# Antibody designs against ribosomal protein uL23

The target is the bacterial large ribosomal subunit protein uL23: MSKHPYQILDRPLLTERATDRQTMARPQYTFKVAVDSNKVEIRRAIEQAFNVRVVGVNTVMVKGKRKRLRTAKLGRRPDWKKAIVTLAEGDSINLI

The starting antibody Fv, numbered sequentially along each chain: VH: QVQLVESGGVVVQPGGSLRLSCAASGFTVSKYNMHWVRQAPGKGLEWVSLILANKGGTHYSDSVKGRFTISRDNSKNSLYLQMNSLRTEDTALYYCAKGYSSIYLLLVMNAWGQGTLVTVSS VL: QSVLTQPPSASGTPGQRVTISCSGSSANDEDDDVNWYQHLPGTAPKLLIYSNNKRASGVPDRFSGSKSGTSASLAISGLQSEDEADYYCAASENMFSAVFGGGTKLTVL

The predicted pose of the binder on its target:
Amino acid sequence: MSKHPYQILDRPLLTERATDRQTMARPQYTFKVAVDSNKVEIRRAIEQAFNVRVVGVNTVMVKGKRKRLRTAKLGRRPDWKKAIVTLAEGDSINLI
Amino acid sequence: QVQLVESGGVVVQPGGSLRLSCAASGFTVSKYNMHWVRQAPGKGLEWVSLILANKGGTHYSDSVKGRFTISRDNSKNSLYLQMNSLRTEDTALYYCAKGYSSIYLLLVMNAWGQGTLVTVSS
Amino acid sequence: QSVLTQPPSASGTPGQRVTISCSGSSANDEDDDVNWYQHLPGTAPKLLIYSNNKRASGVPDRFSGSKSGTSASLAISGLQSEDEADYYCAASENMFSAVFGGGTKLTVL
């Protein structure tokens, strides 16, 4: 029934705005997640893995970037899913 | 001045239990991700377990999941590994390792102890 | 299941440049960072390189790291006798667990 957090969470994403979001009263963190995951699964995975309370999850499908292949043909990286996770006030994942 | 000193490694029978300790100095254990890593005789390094900074969770390699428990005691500035249901393949030199506090360097281990030897044999 | 493959041994003479490779399986993608550790048996392991190419504090600049795709490399220039040690690459297996390469024993001839 429930997926393991390792099946849902790929890695944290550091963006130019990530530091600002982490210092908010309700901190936000950005993750690369499994494309077939939903907000309920992502919330549970974060709460289970980090022992925090999640009050919001927003997801974005990100188009894979084009790349030039060795044959001069254009290729494309796979699409991927980004999650922006909001924690309850008083919780934190990153101390800095 | 960061220092990690492991202790508690002994000879133990299969199926037995053992608790390893890691005394830390020069930093506050709860502020950093902390790891256990082991090295079996004649083998390479194998990651065992992680406890995240602050109230963060605990994580384990598949080889020890359900048998080993990582914990810390902030009053003693110490890290522990409780090892239950020990098997002969758990025989290894066990290292305590300090990480960073950032999730972006979560699996980077920037200071290590000297290790404590656990031997599981009948 | 992620596997990091290193040559079991490498050698060089003092003053030479030596490289040690670390190849991931297809499960270790191009975006996974690789870290490098030096281990002299009987002592604590030491972080050399993190985030593919960043030197840890106190590590001489003759140690360098690089990564291309799923393949990483540790380079040691100006090889010295004290560089004789075991070298391990490491990467994430998943977000919360690490995997080490099998290690490379470097001999300085």

All structures and binding effects described here are computed predictions, not experimental observations.

## The CDR-H2 and CDR-L1 loops

Is G to W at heavy-chain position 56, paired with D to E at light-chain position 31, predicted to be enhancing, neutral or detrimental? G56 grazes target F50 and N51, while D31 hydrogen-bonds through its backbone to target R11.

Result: detrimental in the prediction, so the starting design remains the parent. W56 finds no lasting contact, and E31 only brushes R11. Heavy-chain K55, H59 and Y104 each lose a hydrogen bond too. The bulky tryptophan may disturb its loop, but the two edits cannot be separated.

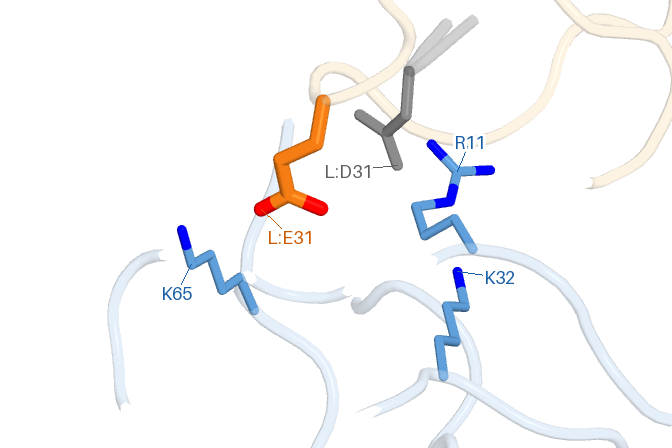
The D to E edit at light-chain position 31 near target R11, K32 and K65, with the old side chain gray, the new one orange and target residues blue. In every panel, a dashed line is a polar contact in that particular model; the description keeps to bonds found in a majority of the models.

## The CDR-L3 and CDR-H3 loops

Suppose we change F to Y at light-chain position 96, where the ring rests against target Y6, L9, A49 and F50. Should we expect a gain, a loss or no real change in binding?

Result: a large predicted loss, with no reliable bound structure. Tyrosine adds only a hydroxyl, but this greasy patch probably offers it neither room nor a hydrogen-bond partner.

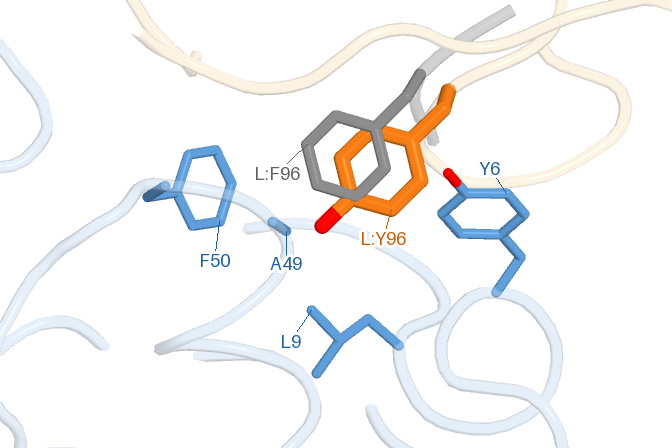
The F to Y edit at light-chain position 96, with target Y6, L9, A49 and F50.

Does a design with Y to N at heavy-chain position 104 and M to V at light-chain position 95 bind less well than the parent in the model? Y104 covers target P12, L13 and L14 and hydrogen-bonds to Q22 and the L13 backbone. M95 lies across target D10, R11, P12, F31 and F50.

Result: yes, far less well, as modelled. The antibody no longer settles into a trustworthy position. Both edits shorten side chains with broad contacts, so either or both could be responsible.

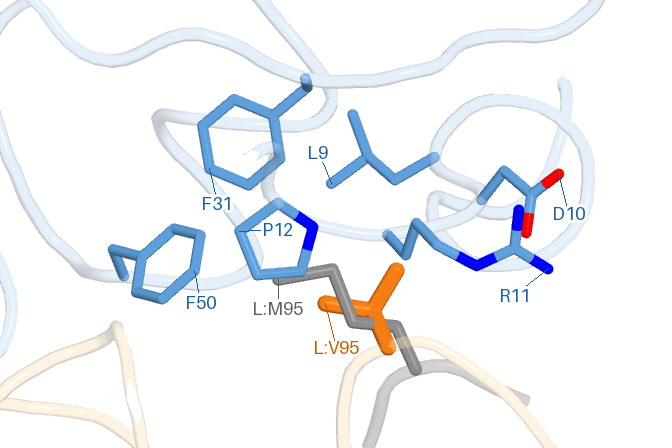
The M to V edit at light-chain position 95, with target L9, D10, R11, P12, F31 and F50.

## The heavy-chain loops

Do two heavy-chain edits, N to G at position 54 and L to K at position 105, leave predicted affinity intact? N54 leans on target L95, while L105 has no consistent contact.

Result: predicted affinity actually increases, and this design becomes the parent. Neither new residue holds on to the target. Heavy-chain K55 gains packing against target N51, while Y104 loses its bond to the target's L13 backbone. Glycine might relax the CDR-H2 turn, or lysine might suit solvent better, but the contacts do not settle it.

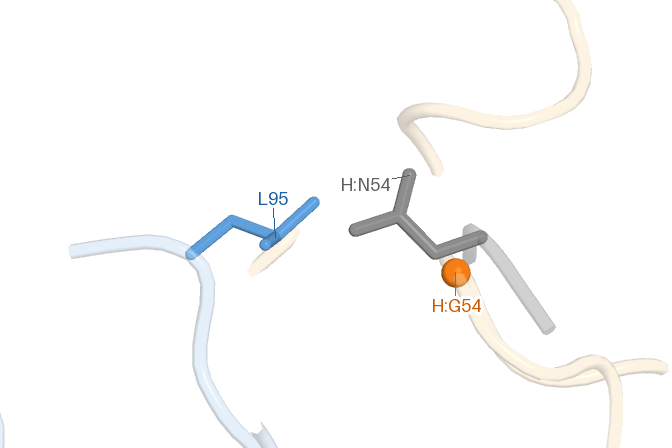
The N to G edit at heavy-chain position 54, with target L95.

Is it true that G to L at heavy-chain position 57, with Y to F at heavy-chain position 104, would impair modelled recognition? G57 skims target A49, F50 and N51. Y104 packs against target P12, L13 and L14 and bonds to Q22.

Result: true, modelled recognition is severely impaired. L57 presses against A49 and F50. F104 keeps the ring's packing and adds target L95, but has no hydroxyl for Q22. The antibody shifts, and heavy-chain K55 loses its hydrogen bond to target N51 and its salt bridge to D91. The added packing apparently cannot make up for these losses.

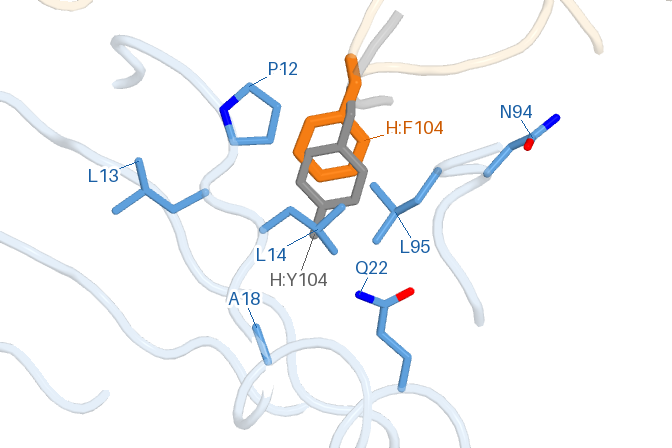
The Y to F edit at heavy-chain position 104, with target residues including P12, L13, L14, Q22 and L95.

## CDR-L3 beside target F50

With F to L at light-chain position 96, is computed binding increased, decreased or unchanged? The parent's phenylalanine spans target Y6, L9, A49 and F50.

Result: computed binding is decreased. L96 retains Y6 and F50 but no longer reaches L9 or A49, although light-chain M95 picks up L9. Taken with the tyrosine design, this suggests that the site prefers a full aromatic ring without a polar tip.

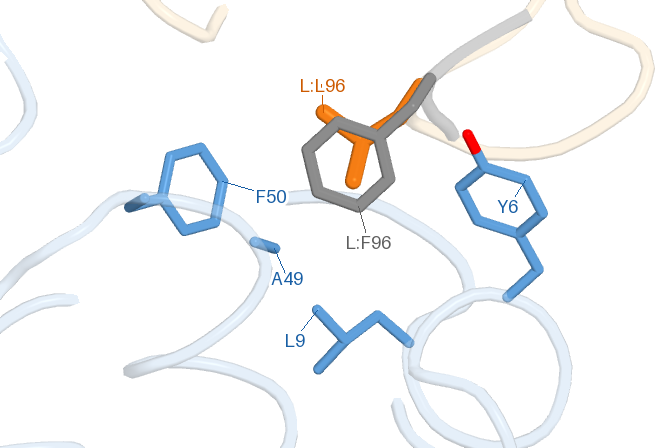
The F to L edit at light-chain position 96, with target Y6, L9, A49 and F50.

## CDR-H2 and CDR-H3 along the target's loops

Would K to R at heavy-chain position 55 and G to R at heavy-chain position 57 be enhancing, neutral or detrimental in the model? K55 packs against target N51, bonds to it through the backbone and forms a salt bridge with D91. G57 lightly touches target A49, F50 and N51.

Result: strongly detrimental to predicted affinity. R55 keeps the salt bridge and bonds to the N51 backbone, but loses the packing there. R57 touches A49 and bonds to the target's Q48 backbone. These contacts do not explain so large a drop, though two arginines may crowd the loop.

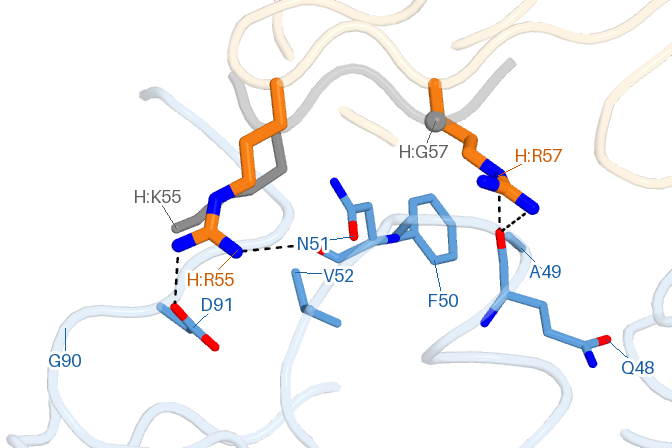
The K to R and G to R edits at heavy-chain positions 55 and 57, with target residues including Q48, A49, N51 and D91.

Say we change S to P at heavy-chain position 102, which only grazes target N94. Is the forecast a gain, a loss or no real change?

Result: a large predicted loss. P102 merely brushes target N94, L95 and I96. Heavy-chain I103 loses its backbone bond to N94, and Y104 comes away from target P12 and L13. Proline restricts the backbone, which probably pulls these neighbors out of place.

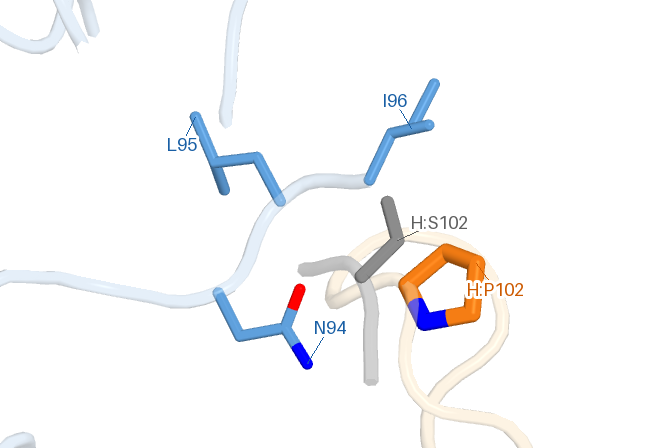
The S to P edit at heavy-chain position 102, with target N94, L95 and I96.

Is a design with G to N at heavy-chain position 57 and Y to F at heavy-chain position 104 expected to bind less well than the parent? G57 sits lightly against target A49, F50 and N51, and Y104 covers target P12, L13 and L14 while bonding to Q22.

Result: yes, it is expected to bind much less well. N57 bonds to the target backbone at Q48 and A49 and packs against A49 and F50, while heavy-chain H59 loses its hold on A49. F104 again gains target L95 and gives up Q22. Every replacement for G57 has fared badly, hinting at limited space, but each came with a second edit.

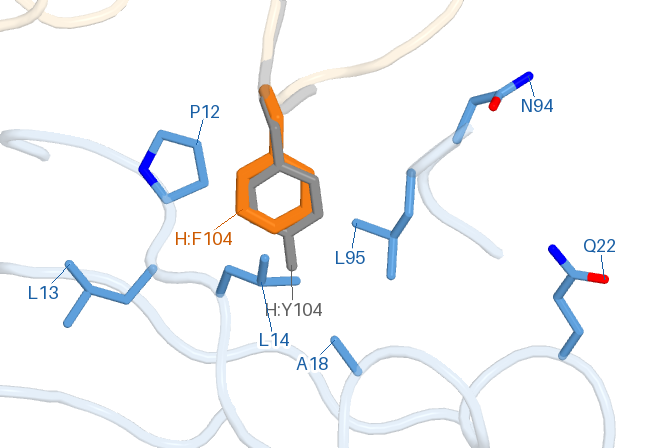
The Y to F edit at heavy-chain position 104, with target residues including P12, L14, Q22 and L95.

## Around target Y6

Does S to I at light-chain position 97 leave computed affinity intact? The serine makes no regular contact with the target.

Result: computed affinity rises, and this design is the new parent. I97 packs against target Y6, and heavy-chain K55 gains packing against target D91. The likely benefit is a new hydrophobic contact with an aromatic ring, made without sacrificing an existing one.

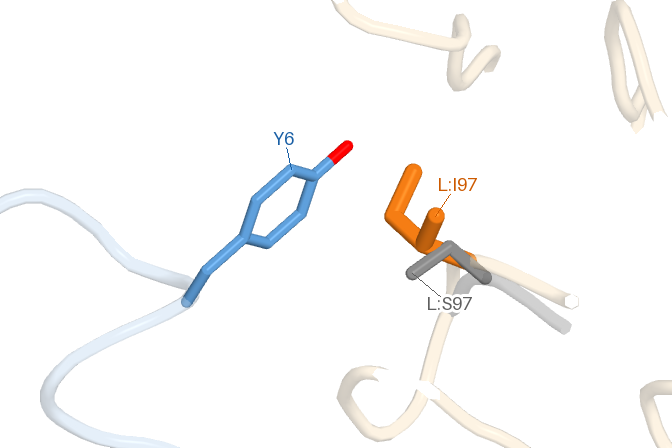
The S to I edit at light-chain position 97, with target Y6.

Would H to V at heavy-chain position 59 and Y to G at heavy-chain position 104 impair predicted recognition? H59 packs against target Y6 and A49, bonding to Y6 and the A49 backbone. In this parent, Y104 covers target P12, L13 and L14 and bonds to Q22 and the L13 backbone.

Result: yes, predicted recognition suffers greatly. V59 keeps only the packing against Y6, and G104 makes just a backbone bond to target L95. New hydrogen bonds elsewhere do not seem to replace what the two rings supplied.

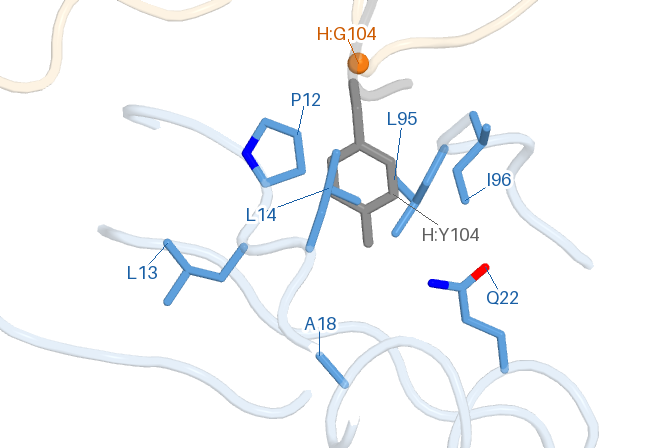
The Y to G edit at heavy-chain position 104, with target residues including P12, L13, L14, Q22 and L95.

## Near target F50, R11 and Y6

With L to I at heavy-chain position 52 and D to K at light-chain position 31, is modelled binding increased, decreased or unchanged? L52 rests on target F50, and D31 bonds through its backbone to target R11.

Result: modelled binding is increased, and both edits pass into the parent. I52 still contacts F50, while K31 hardly touches R11. The contacts offer no clear reason for the gain, and neither edit can claim it alone.

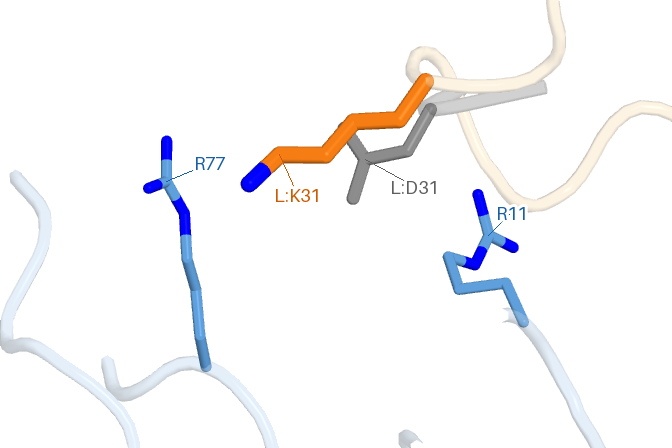
The D to K edit at light-chain position 31, with target R11 and R77.

Is I to L at light-chain position 97 predicted to be enhancing, neutral or detrimental? The isoleucine lies against target Y6.

Result: about neutral in the prediction, so the parent keeps I97. Leucine makes the same contact, suggesting that hydrophobic bulk matters more here than where the side chain branches.

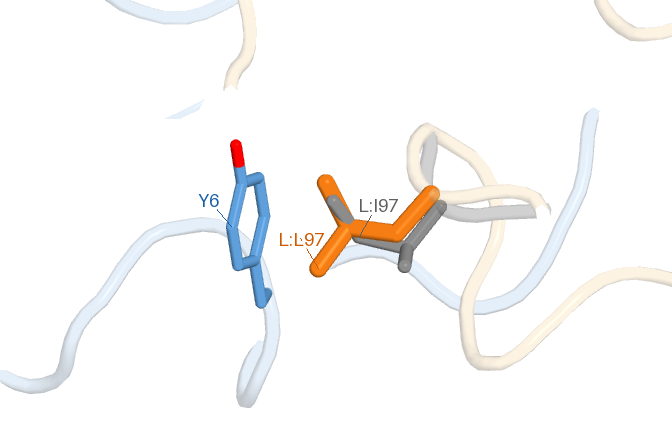
The I to L edit at light-chain position 97, with target Y6.

## The stretch around target R11 and P12

Suppose we combine Y to R at heavy-chain position 104 with D to S at light-chain position 29. Does the model give a gain, a loss or no real change? Y104 covers target P12, L13 and L14 and bonds to Q22. D29 forms a salt bridge with target R11 but also sits near the like-charged D10.

Result: a predicted loss. R104 packs against target L14 and L95, giving up P12, L13 and Q22. S29 removes the clash of charges with D10, but also the salt bridge. Either set of lost contacts could account for the decline.

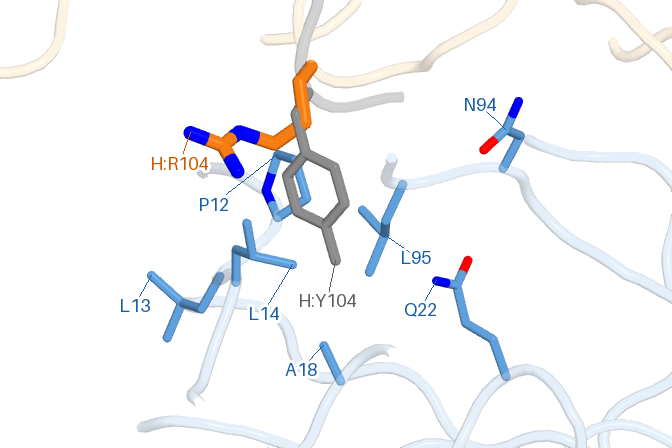
The Y to R edit at heavy-chain position 104, with target residues including P12, L13, L14, Q22 and L95.

Is the design with K to R at light-chain position 31 predicted to bind less well than the parent? The lysine makes only glancing contact with target R11.

Result: no, it is predicted to bind about as well, and K31 stays. R31 packs against R11 but brings its positive charge close to target R11 and K32. Packing and repulsion may roughly cancel.

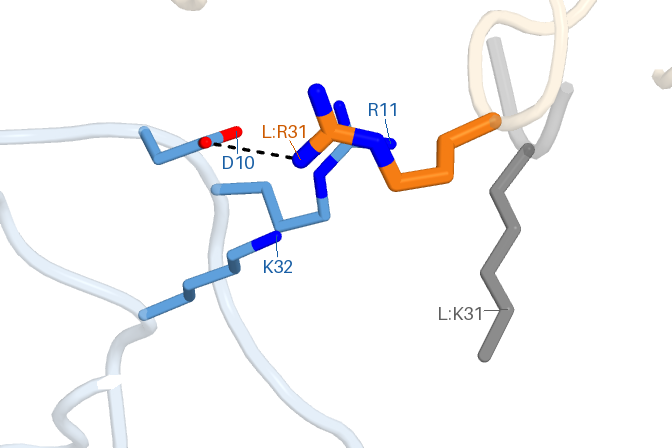
The K to R edit at light-chain position 31, with target D10, R11 and K32.

## CDR-H2 against target F50

Does I to Y at heavy-chain position 52 leave expected affinity intact? The isoleucine sits against target F50.

Result: no, expected affinity drops sharply. Y52 still touches F50, and heavy-chain Y104 regains its bond to the target's L13 backbone. However, heavy-chain K55 leaves target V52, and I103 loses its backbone bond to target N94. The ring is probably too large for a space that accepts leucine or isoleucine.

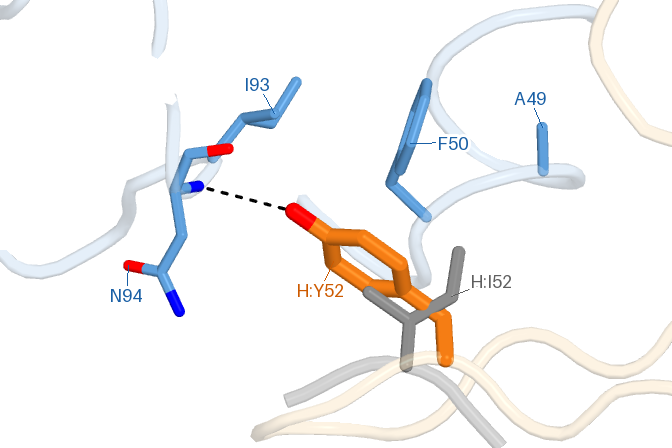
The I to Y edit at heavy-chain position 52, with target A49, F50, I93 and N94.

## The whole interface

The best design carries L to I at 52, N to G at 54 and L to K at 105 in the heavy chain, plus D to K at 31 and S to I at 97 in the light chain. It is predicted to bind far better than the starting antibody, with a confidently modelled interface.

Its sequence is: VH: QVQLVESGGVVVQPGGSLRLSCAASGFTVSKYNMHWVRQAPGKGLEWVSLIIAGKGGTHYSDSVKGRFTISRDNSKNSLYLQMNSLRTEDTALYYCAKGYSSIYKLLVMNAWGQGTLVTVSS VL: QSVLTQPPSASGTPGQRVTISCSGSSANDEKDDVNWYQHLPGTAPKLLIYSNNKRASGVPDRFSGSKSGTSASLAISGLQSEDEADYYCAASENMFIAVFGGGTKLTVL

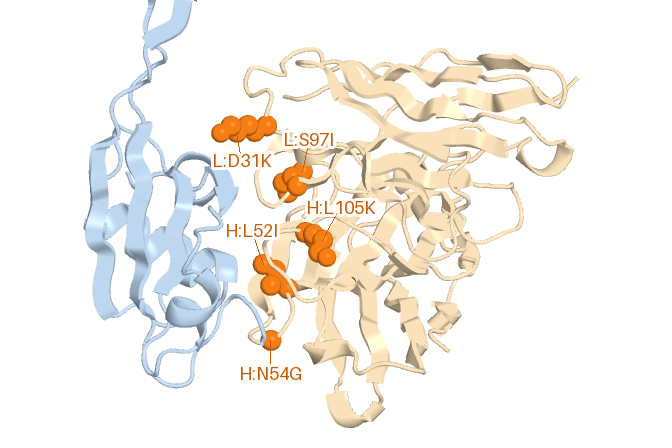
The final complex, with the target pale blue, the antibody pale orange and the side chains that differ from the start shown as orange spheres.

## What uL23 wants from a binder

The predictions favor close-fitting hydrophobic side chains over target Y6, L9, P12, F31, A49 and F50. In the light chain, that means phenylalanine at 96 and isoleucine or leucine at 97, both supported by single edits, alongside the long M95. In the heavy chain, it means an aliphatic residue at 52, with I103 covering target P12, F31 and I93.

The favored designs also keep several polar contacts. Heavy-chain Y104 pairs ring packing with a bond to target Q22, H59 holds target Y6 and A49, and K55 reaches target N51 and D91. Light-chain D29 and D32 form salt bridges with target R11. Wherever these residues were edited, a second edit came along, so their individual worth is less certain.

The predictions argue against tyrosine or leucine at light-chain 96, tyrosine at heavy-chain 52 and proline at heavy-chain 102. More tentatively, they favor leaving heavy-chain G56 and G57 small, since the contacts added at 57 came in designs that lost others nearby.